# Side-chain replacements in a nanobody against a MutT protein

The target is the mutator protein MutT (8-oxo-dGTPase) from Acetoanaerobium.

Target sequence: MILSTHCYIERDDQILMMHRIKKKNDIHMNRWVGLGGKMNPGETPEQCIIREIYEESNLKANSVKLHGFITFPDFMGDNDWYMFLFSCDDFSGDVIENEEGKLKWISKSDINQLNMLEGDKIFMEWMNKYNFFTARFTYKDDDLIDYSLDTII

Starting nanobody, numbered sequentially along the chain: QVQLVESGGGLVQPGGSLRLSCAASGSIVRSLFMGWYRQAPGKQRELVAHIVGSDTKKYADSVKGRFTISRDNAKNTVYLQMNSLKPEDTAVYYCNERRLGYDSSRGIYRLSEDSWGQGTQVTVSS

The two are predicted to dock like this:
């Protein structure tokens, strides 16, 4: 099983989004995502997400807020994925892009127009409604076929 | 909060090597950012290297390929291996850390303010 973190960095009604850039003829990845990645052995979710933000954007997140824990059964690489979902509105530094993709500040009003996984649009709305939630999103290939909102606080 | 003590500085000829050590008074497991900064006389303190978590490293352009940062959590120590030293590397070198902690007044985890050691002098001259 894969433990991961994901974060939406916010400033002035904008969200820092990454456009994933494919490097070969495979067309599977051309979507916008937040920042994040896999947890290293012994990391807490907070340590992981602050490190990933720094790696991917050069920003130092001074604090992060945990919003949810999401299960993706049989998602990528025949693995169950588990994701800690965060936001960040307190950071320092200037954005410097890494190899994983291009970074852009996207207005919140434009987010729904981005090529994002459908489940991402759903749990982003839940981040605005709830303090904390647990959920499951089930995909077949890149199609969302089922989901549940399990715990709300 | 931990105290940081640098050591390993000294006088060395151009092309030489030094290994700086930064000993912490306690556990560095929660010291998410650890790094080395330097300050030459009359200049601002500048980043030399960061290590973030166990193995994410960033270096100033002026030291890339010559300096290596590492950490040993079991010994509560961060190192800076400095090779191919140049006169422009002459400075006081400071160990730095920012640790992640729970801020109960805000109910969130926060990265601490910078914590600094006392510095160790590195002098590179013929």
């Amino acid at each position: 099983m894969i433990l991961s973190t994901h974060c939406y960095i916010e400033r002035d009604d904008q969200i820092l989004m990454m456009h994933r850039i494919k490097k070969k003829n495979d067309i599977h990845m051309n979507r916008w995502v937040g920042l994040g990645g896999k947890m290293n052995p012994g990391e807490t979710p907070e340590q992981c997400i602050i490190r990933e933000i720094y790696e991917e954007s050069n920003l130092k997140a001074n604090s992060v807020k945990l919003h949810g824990f999401i299960t993706f059964p049989d998602f990528m690489g025949d693995n169950d994925w588990y994701m800690f979902l965060f936001s960040c509105d307190d950071f320092s530094g200037d954005v410097i892009e890494n190899e994983e993709g291009k970074l852009k500040w996207i207005s919140k009003s434009d987010i729904n127009q981005l090529n994002m996984l459908e489940g991402d649009k759903i749990f982003m709305e839940w981040m605005n409604k709830y303090n904390f939630f647990t959920a499951r999103f089930t995909y077949k290939d890149d199609d969302l076929i089922d989901y549940s909102l399990d715990t709300i606080i | 909060q931990v105290q940081l003590v640098e050591s390993g500085g000294g006088l060395v000829q151009p092309g030489g090597s030094l290994r700086l050590s930064c000993a912490a008074s306690g556990s560095i497991v929660r010291s998410l950012f650890m790094g080395w900064y330097r300050q030459a006389p009359g200049k601002q303190r500048e980043l030399v290297a960061h290590i973030v978590g166990s193995d994410t490293k960033k270096y100033a352009d002026s030291v890339k390929g010559r300096f290596t940062i590492s950490r040993d959590n079991a010994k509560n120590t961060v190192y800076l291996q400095m090779n191919s030293l140049k006169p422009e590397d002459t400075a006081v070198y400071y160990c730095n850390e920012r640790r992640l902690g729970y801020d109960s007044s805000r109910g969130i985890y926060r990265l601490s303010e910078d914590s600094w050691g006392q510095g160790t002098q590195v002098t590179v001259s013929s």

All structures and changes in binding described here are computed predictions, not laboratory observations.

1. What do Arg30Ser, Leu32Thr and Arg110Thr do to the starting nanobody? Predicted binding is reduced. In CDR3, Thr110 still rests on the target's Ser63 but cannot keep arginine's salt bridge to Asp90. In CDR1, Thr32 holds the target's Ile50 but lets go of Gln47, which Ser30 only grazes. These losses may outweigh new contacts elsewhere in CDR3, and the starting design remains the running best.

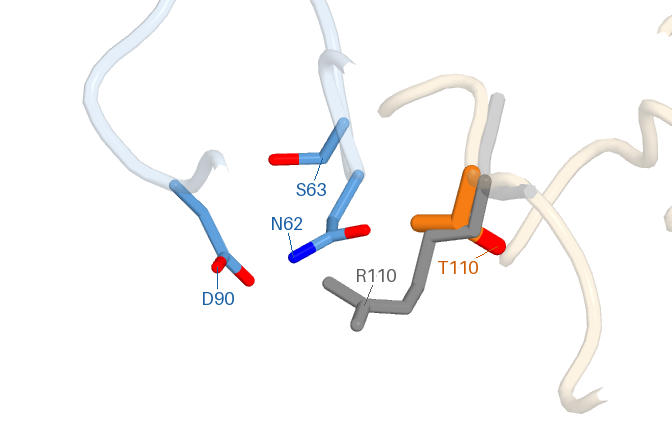
Arg110Thr near the target's Asn62, Ser63 and Asp90, with the old side chain gray, the new one orange and target residues blue. Here and below, any dashes link polar atoms that lie close in one sampled model; the description keeps to bonds found in a majority of the models.

2. How does the starting design respond to Gly53Val, Lys58Arg and Leu100Gly? The modelled interface improves greatly. In CDR2, Val53 packs against the target's Glu43, Gln47 and Arg51, where glycine made no steady contact. Arg58 keeps lysine's contacts with the target's Tyr54 and Asn58 and adds a hydrogen bond to the Glu55 backbone. Gly100 gives up the target's Glu46 and Ile50, perhaps making room for the binder's Tyr109, which now packs there and forms a backbone hydrogen bond with Val64. All three replacements enter the running best.

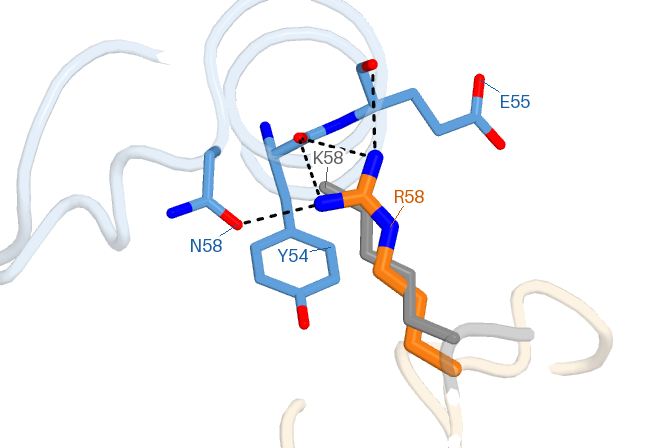
Lys58Arg with the target's Tyr54, Glu55 and Asn58.

3. What follows from Phe33Val, Arg58Ile and Tyr109Leu? Predicted binding is sharply reduced, and no reliable pose emerges. In the running best, Phe33 lies against the target's Ile50, Tyr54 and Lys60, and Tyr109 against Glu46, Ile50 and Val64. Smaller aliphatic groups probably cover less of this surface, and isoleucine cannot make the side-chain hydrogen bonds of Arg58. The candidate is dropped.

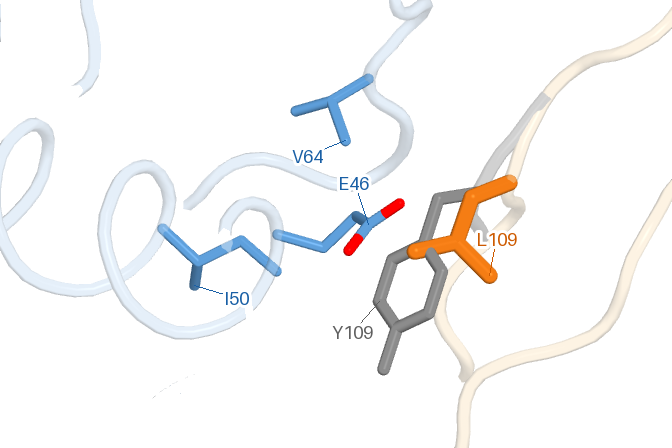
Tyr109Leu with the target's Glu46, Ile50 and Val64.

4. How does a candidate with Leu32Phe, Asp55Lys and Arg110Leu fare? The modelled interface deteriorates markedly. Phe32 adds the target's Glu46 to its contacts with Gln47 and Ile50, while binder position 55 makes no steady contact either way. Uncharged Leu110 forfeits the Asp90 salt bridge, and the binder's Arg58 loses its bond to the Glu55 backbone. Those polar losses may account for the result, and nothing is kept.

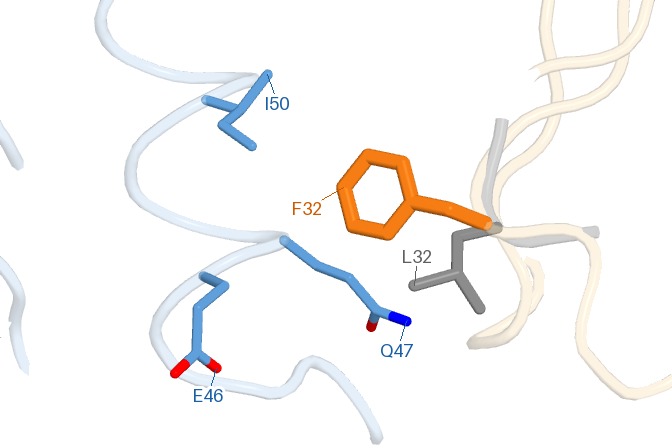
Leu32Phe with the target's Glu46, Gln47 and Ile50, the old binder laid onto the new pose.

5. What is the effect of Ile28Leu, Val53Leu and Asp55Gly? Predicted binding is reduced by a wide margin. Binder positions 28 and 55 have no steady target contact before or after. Leu53 merely brushes the target's Gln47, where valine also met Glu43 and Arg51, and the binder's Phe33 slips off Lys60. The longer side chain may fit poorly, though Gly55 could also loosen CDR2. The running best stands.

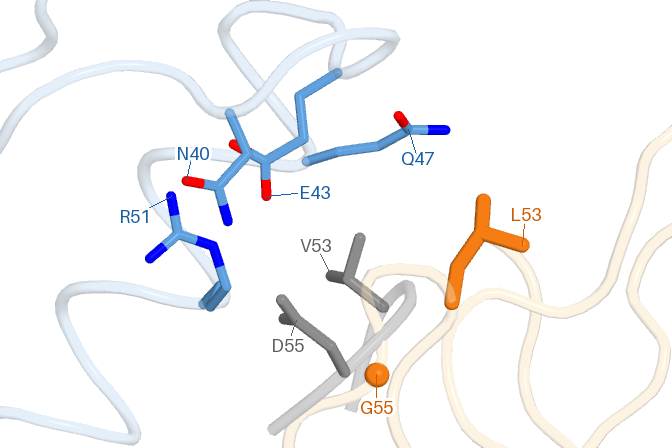
Val53Leu and Asp55Gly with the target's Asn40, Glu43, Gln47 and Arg51.

6. Where do Leu32Ile, Phe33Ile and Arg98Tyr lead? The modelled interface deteriorates severely, leaving no dependable pose. Binder position 32 had packed against the target's Gln47 and Ile50, Phe33 against Ile50, Tyr54 and Lys60, and Arg98 had hydrogen-bonded to Asn62. Losing the broad ring at 33 is a plausible cause, but the three effects cannot be separated. The candidate is set aside.

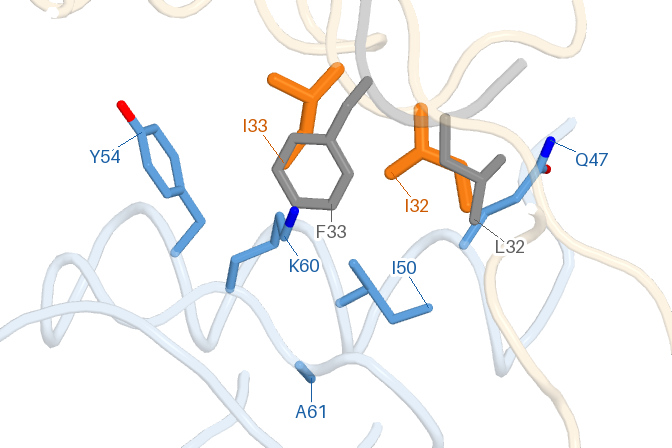
Phe33Ile and Leu32Ile with the target's Gln47, Ile50, Tyr54 and Lys60.

7. What happens with Val29Glu, Leu32Ile and Ser54Lys? Predicted binding is improved. Val29 only skimmed the target's Gln47, whereas Glu29 hydrogen-bonds to it through its own backbone. Ile32 keeps leucine's contacts with Gln47 and Ile50, which suggests it was not the main problem in the previous candidate. The binder's Lys54, like the serine before it, has no steady partner. This candidate becomes the running best.

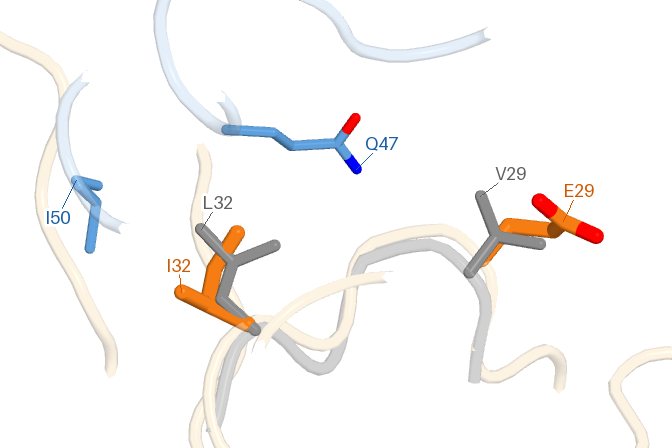
Leu32Ile and Val29Glu with the target's Gln47 and Ile50.

8. How do Ile32Arg, Val52Ile and Ile108Gln change matters? There is a large deterioration in the modelled interface. Arg32 keeps the target's Gln47 but leaves Ile50, a greasy side chain ill suited to a charged partner, and the binder's Glu29 loses its hydrogen bond. Ile52 preserves packing on the target's Arg51 and Tyr54, while Gln108 stays on Lys65 and adds a hydrogen bond to Ser63. The CDR1 losses may dominate, and none of the replacements is retained.

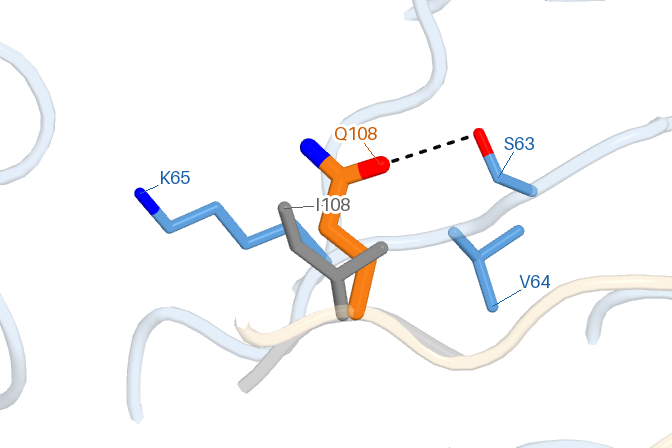
Ile108Gln with the target's Ser63, Val64 and Lys65.

9. What comes of Val52Arg, Val53Ile and Tyr109Thr? Predicted binding is heavily reduced, and the nanobody cannot be placed with confidence. Val52 had packed against the target's Arg51 and Tyr54, so arginine here could bring crowding and like-charge repulsion. Ile53 adds bulk where valine met the target's Glu43 and Gln47, and Thr109 is probably too short to span Glu46, Ile50 and Val64. The running best is unchanged.

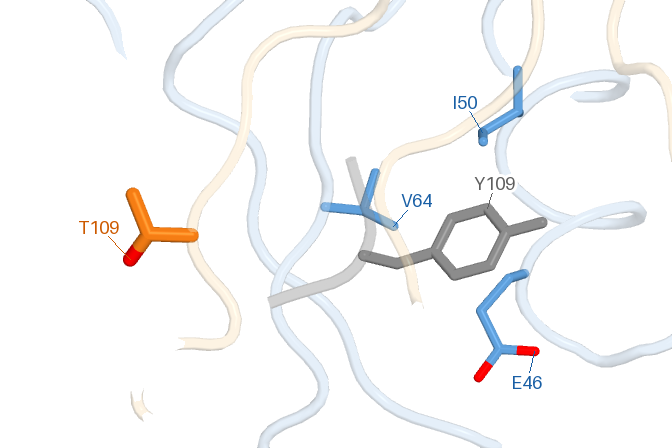
Tyr109Thr with the target's Glu46, Ile50 and Val64, the variant laid onto the earlier design's pose.

10. What do Asp55Ser, Thr56Ser and Ile108Thr bring? The modelled interface improves. Ser56 keeps threonine's packing on the target's Arg51 and hydrogen bond to Glu55, Thr108 still meets Lys65, and Ser55 has no steady contact. The binder's Tyr37 takes over from His50 in hydrogen-bonding to Lys60, His50 packs on the target's Tyr54, and the binder's Lys54 reaches Gly42. Ile32 loses Gln47 and Arg58 its bond to Glu55, so the contacts do not clearly explain the gain. All three replacements are carried forward.

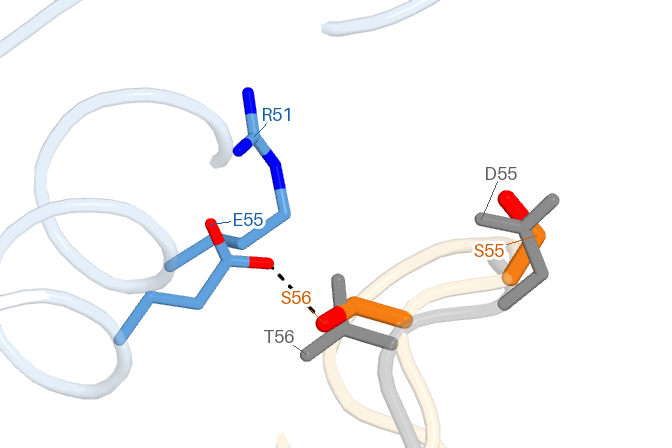
Thr56Ser and Asp55Ser with the target's Arg51 and Glu55.

11. How does the running best respond to Ser56Ile, Arg98Lys and Tyr109Ile? Predicted binding is much reduced. Without a hydroxyl, Ile56 loses the hydrogen bond to the target's Glu55, and Lys98 fails to keep arginine's bond to Asn62. Ile109 retains Glu46 and the backbone bond to Val64 but no longer packs on Ile50 or Val64. Each replacement gives something up, so no single one can be blamed. The candidate goes no further.

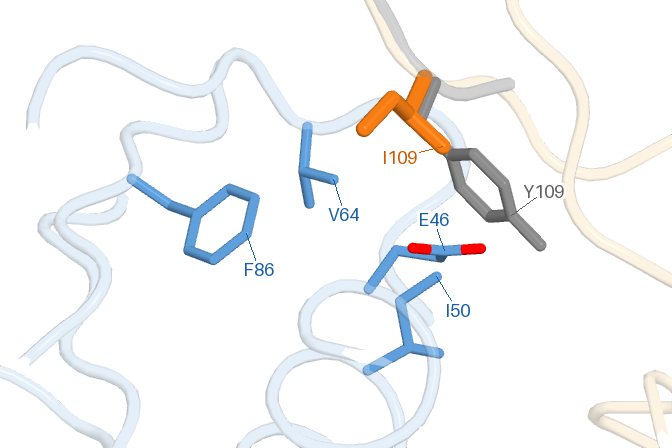
Tyr109Ile with the target's Glu46, Ile50, Val64 and Phe86.

12. What results from Val52Phe, Tyr109Arg and Leu111Ser? The modelled interface deteriorates drastically, with no trustworthy pose. Phe52 may be too large for valine's place against the target's Arg51 and Tyr54, and Arg109 brings a charge to where tyrosine covered Ile50 and Val64. Leu111 bonded to the target's Asn62 through its backbone, which serine could in principle also do. The running best stays.

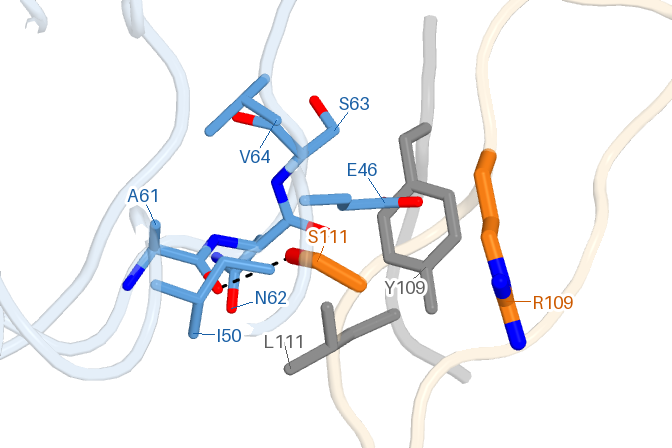
Tyr109Arg and Leu111Ser with the target's Glu46, Ile50, Asn62 and Val64.

13. What about Val53His, Arg98Leu and Thr108Trp? Predicted binding is greatly reduced, and the pose is unresolved. Leucine cannot reproduce the hydrogen bond from Arg98 to the target's Asn62. The other two replacements put rings where small side chains sat, Val53 against the target's Glu43 and Gln47 and Thr108 against Lys65. Crowding is possible but unconfirmed, and the candidate is discarded.

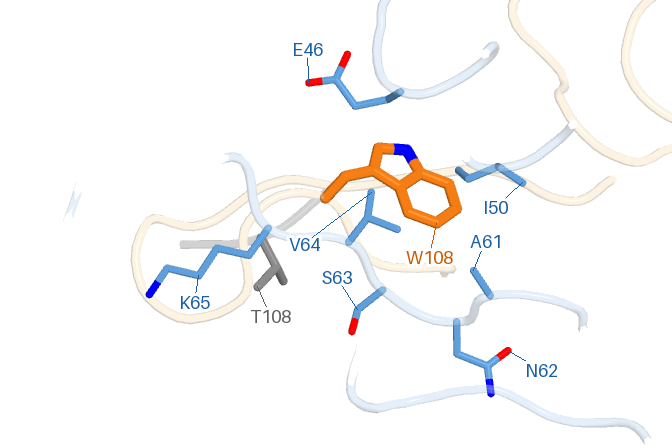
Thr108Trp with the target's Ser63, Val64 and Lys65 and their neighbors.

14. How do Ser56Asn, Arg58His and Tyr109Asp work out? The modelled interface deteriorates steeply. Asn56 keeps serine's contacts and adds a hydrogen bond to the target's Asn40. His58 still packs on the target's Tyr54 but loses the hydrogen bonds to it and to Asn58. Asp109 abandons Ile50 and Val64 and sets a negative charge beside the target's Glu46, where repulsion is likely. Nothing is carried forward.

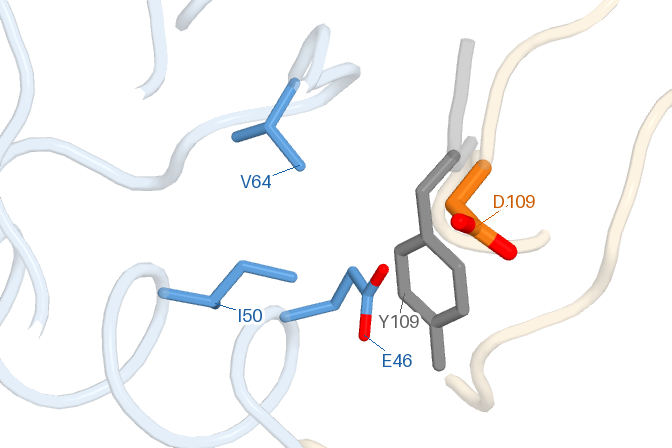
Tyr109Asp with the target's Glu46, Ile50 and Val64.

15. What changes with Gly107Ser, Tyr109Arg and Arg110Tyr? Predicted binding is strongly reduced. Tyr110 takes over packing on the target's Glu46 and Ile50, while Arg109 moves to Asn62, as though CDR3 shifts to keep a ring on that patch. The backbone bond to Val64 and the salt bridge to Asp90 both disappear, and neither Ser107 nor Thr108 holds the target's Lys65. The running best is retained.

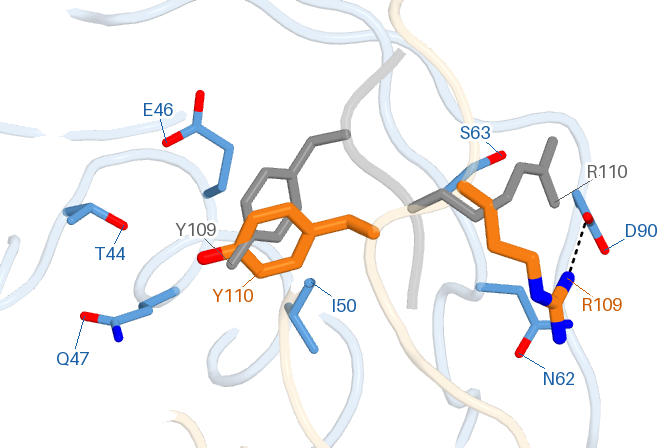
Arg110Tyr and Tyr109Arg with the target's Glu46, Ile50, Asn62, Ser63 and Asp90.

16. What do Lys54Arg, Arg98Glu and Arg110Ala produce? The modelled interface deteriorates. Glu98 trades the hydrogen bond to the target's Asn62 for a salt bridge with Lys60, which loses its bond to the binder's Tyr37. Ala110 stays on the target's Ser63 but has no charge to offer Asp90, and Arg54 only grazes Pro41 and Gly42. The new salt bridge apparently does not repay these losses, and the candidate is not adopted.

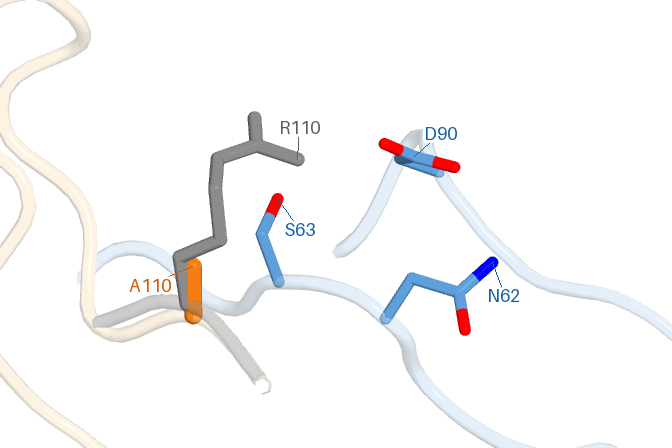
Arg110Ala with the target's Asn62, Ser63 and Asp90.

17. How does a candidate with Phe33Met, Gly107Asp and Leu111Gln fare? Predicted binding is reduced dramatically, with no credible pose. Flexible methionine may be a poor substitute for the flat ring against the target's Ile50, Tyr54 and Lys60. Gly107 only brushed the target's Lys65 and Leu111 bonded to Asn62 through its backbone, so any harm there might come through the shape of CDR3. The running best holds.

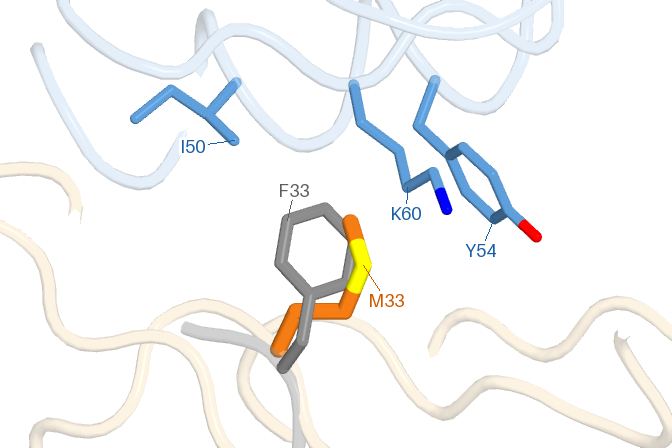
Phe33Met with the target's Ile50, Tyr54 and Lys60.

The overall best is candidate 10, with a confidently modelled interface and predicted binding greatly improved over the start. It carries Val29Glu, Leu32Ile, Gly53Val, Ser54Lys, Asp55Ser, Thr56Ser, Lys58Arg, Leu100Gly and Ile108Thr.

Final sequence: QVQLVESGGGLVQPGGSLRLSCAASGSIERSIFMGWYRQAPGKQRELVAHIVVKSSKRYADSVKGRFTISRDNAKNTVYLQMNSLKPEDTAVYYCNERRGGYDSSRGTYRLSEDSWGQGTQVTVSS

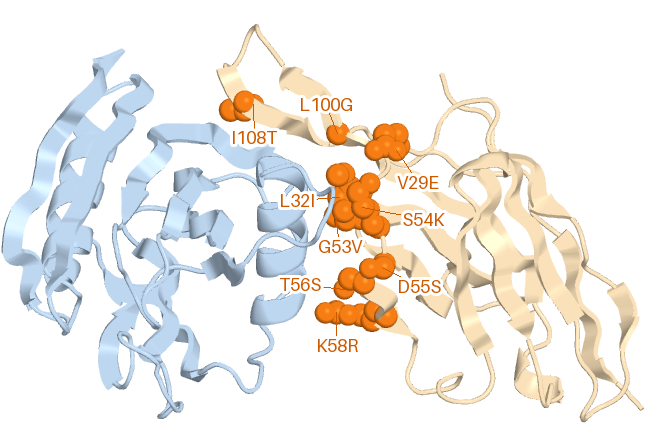
The final complex, with the target pale blue, the binder pale orange and side chains that differ from the start as orange spheres.

What does this target want from a binder? Since replacements always came in groups, the preferences are inferences. The predictions favor hydrophobic cover for the target's helix around Ile50 and Tyr54: aromatic rings at binder positions 33 and 109, leucine or isoleucine at 32, and compact valines at 52 and 53. Glycine at 100 may leave room for Tyr109.

Around that core, they favor polar partners: Arg58 for the target's Tyr54 and Asn58, a small hydroxyl side chain at 56 for Glu55, Tyr37 for Lys60, Arg98 for Asn62 and Arg110 for Asp90. Binder residues 109 and 111 add backbone hydrogen bonds to Val64 and Asn62, while threonine at 108 suffices against Lys65.

The predictions argue against removing either ring, enlarging 52 or 53, placing a charge at 32 or 109, and giving up the arginines at 58, 98 or 110. Every candidate that did any of these had reduced predicted binding, even when it gained contacts elsewhere.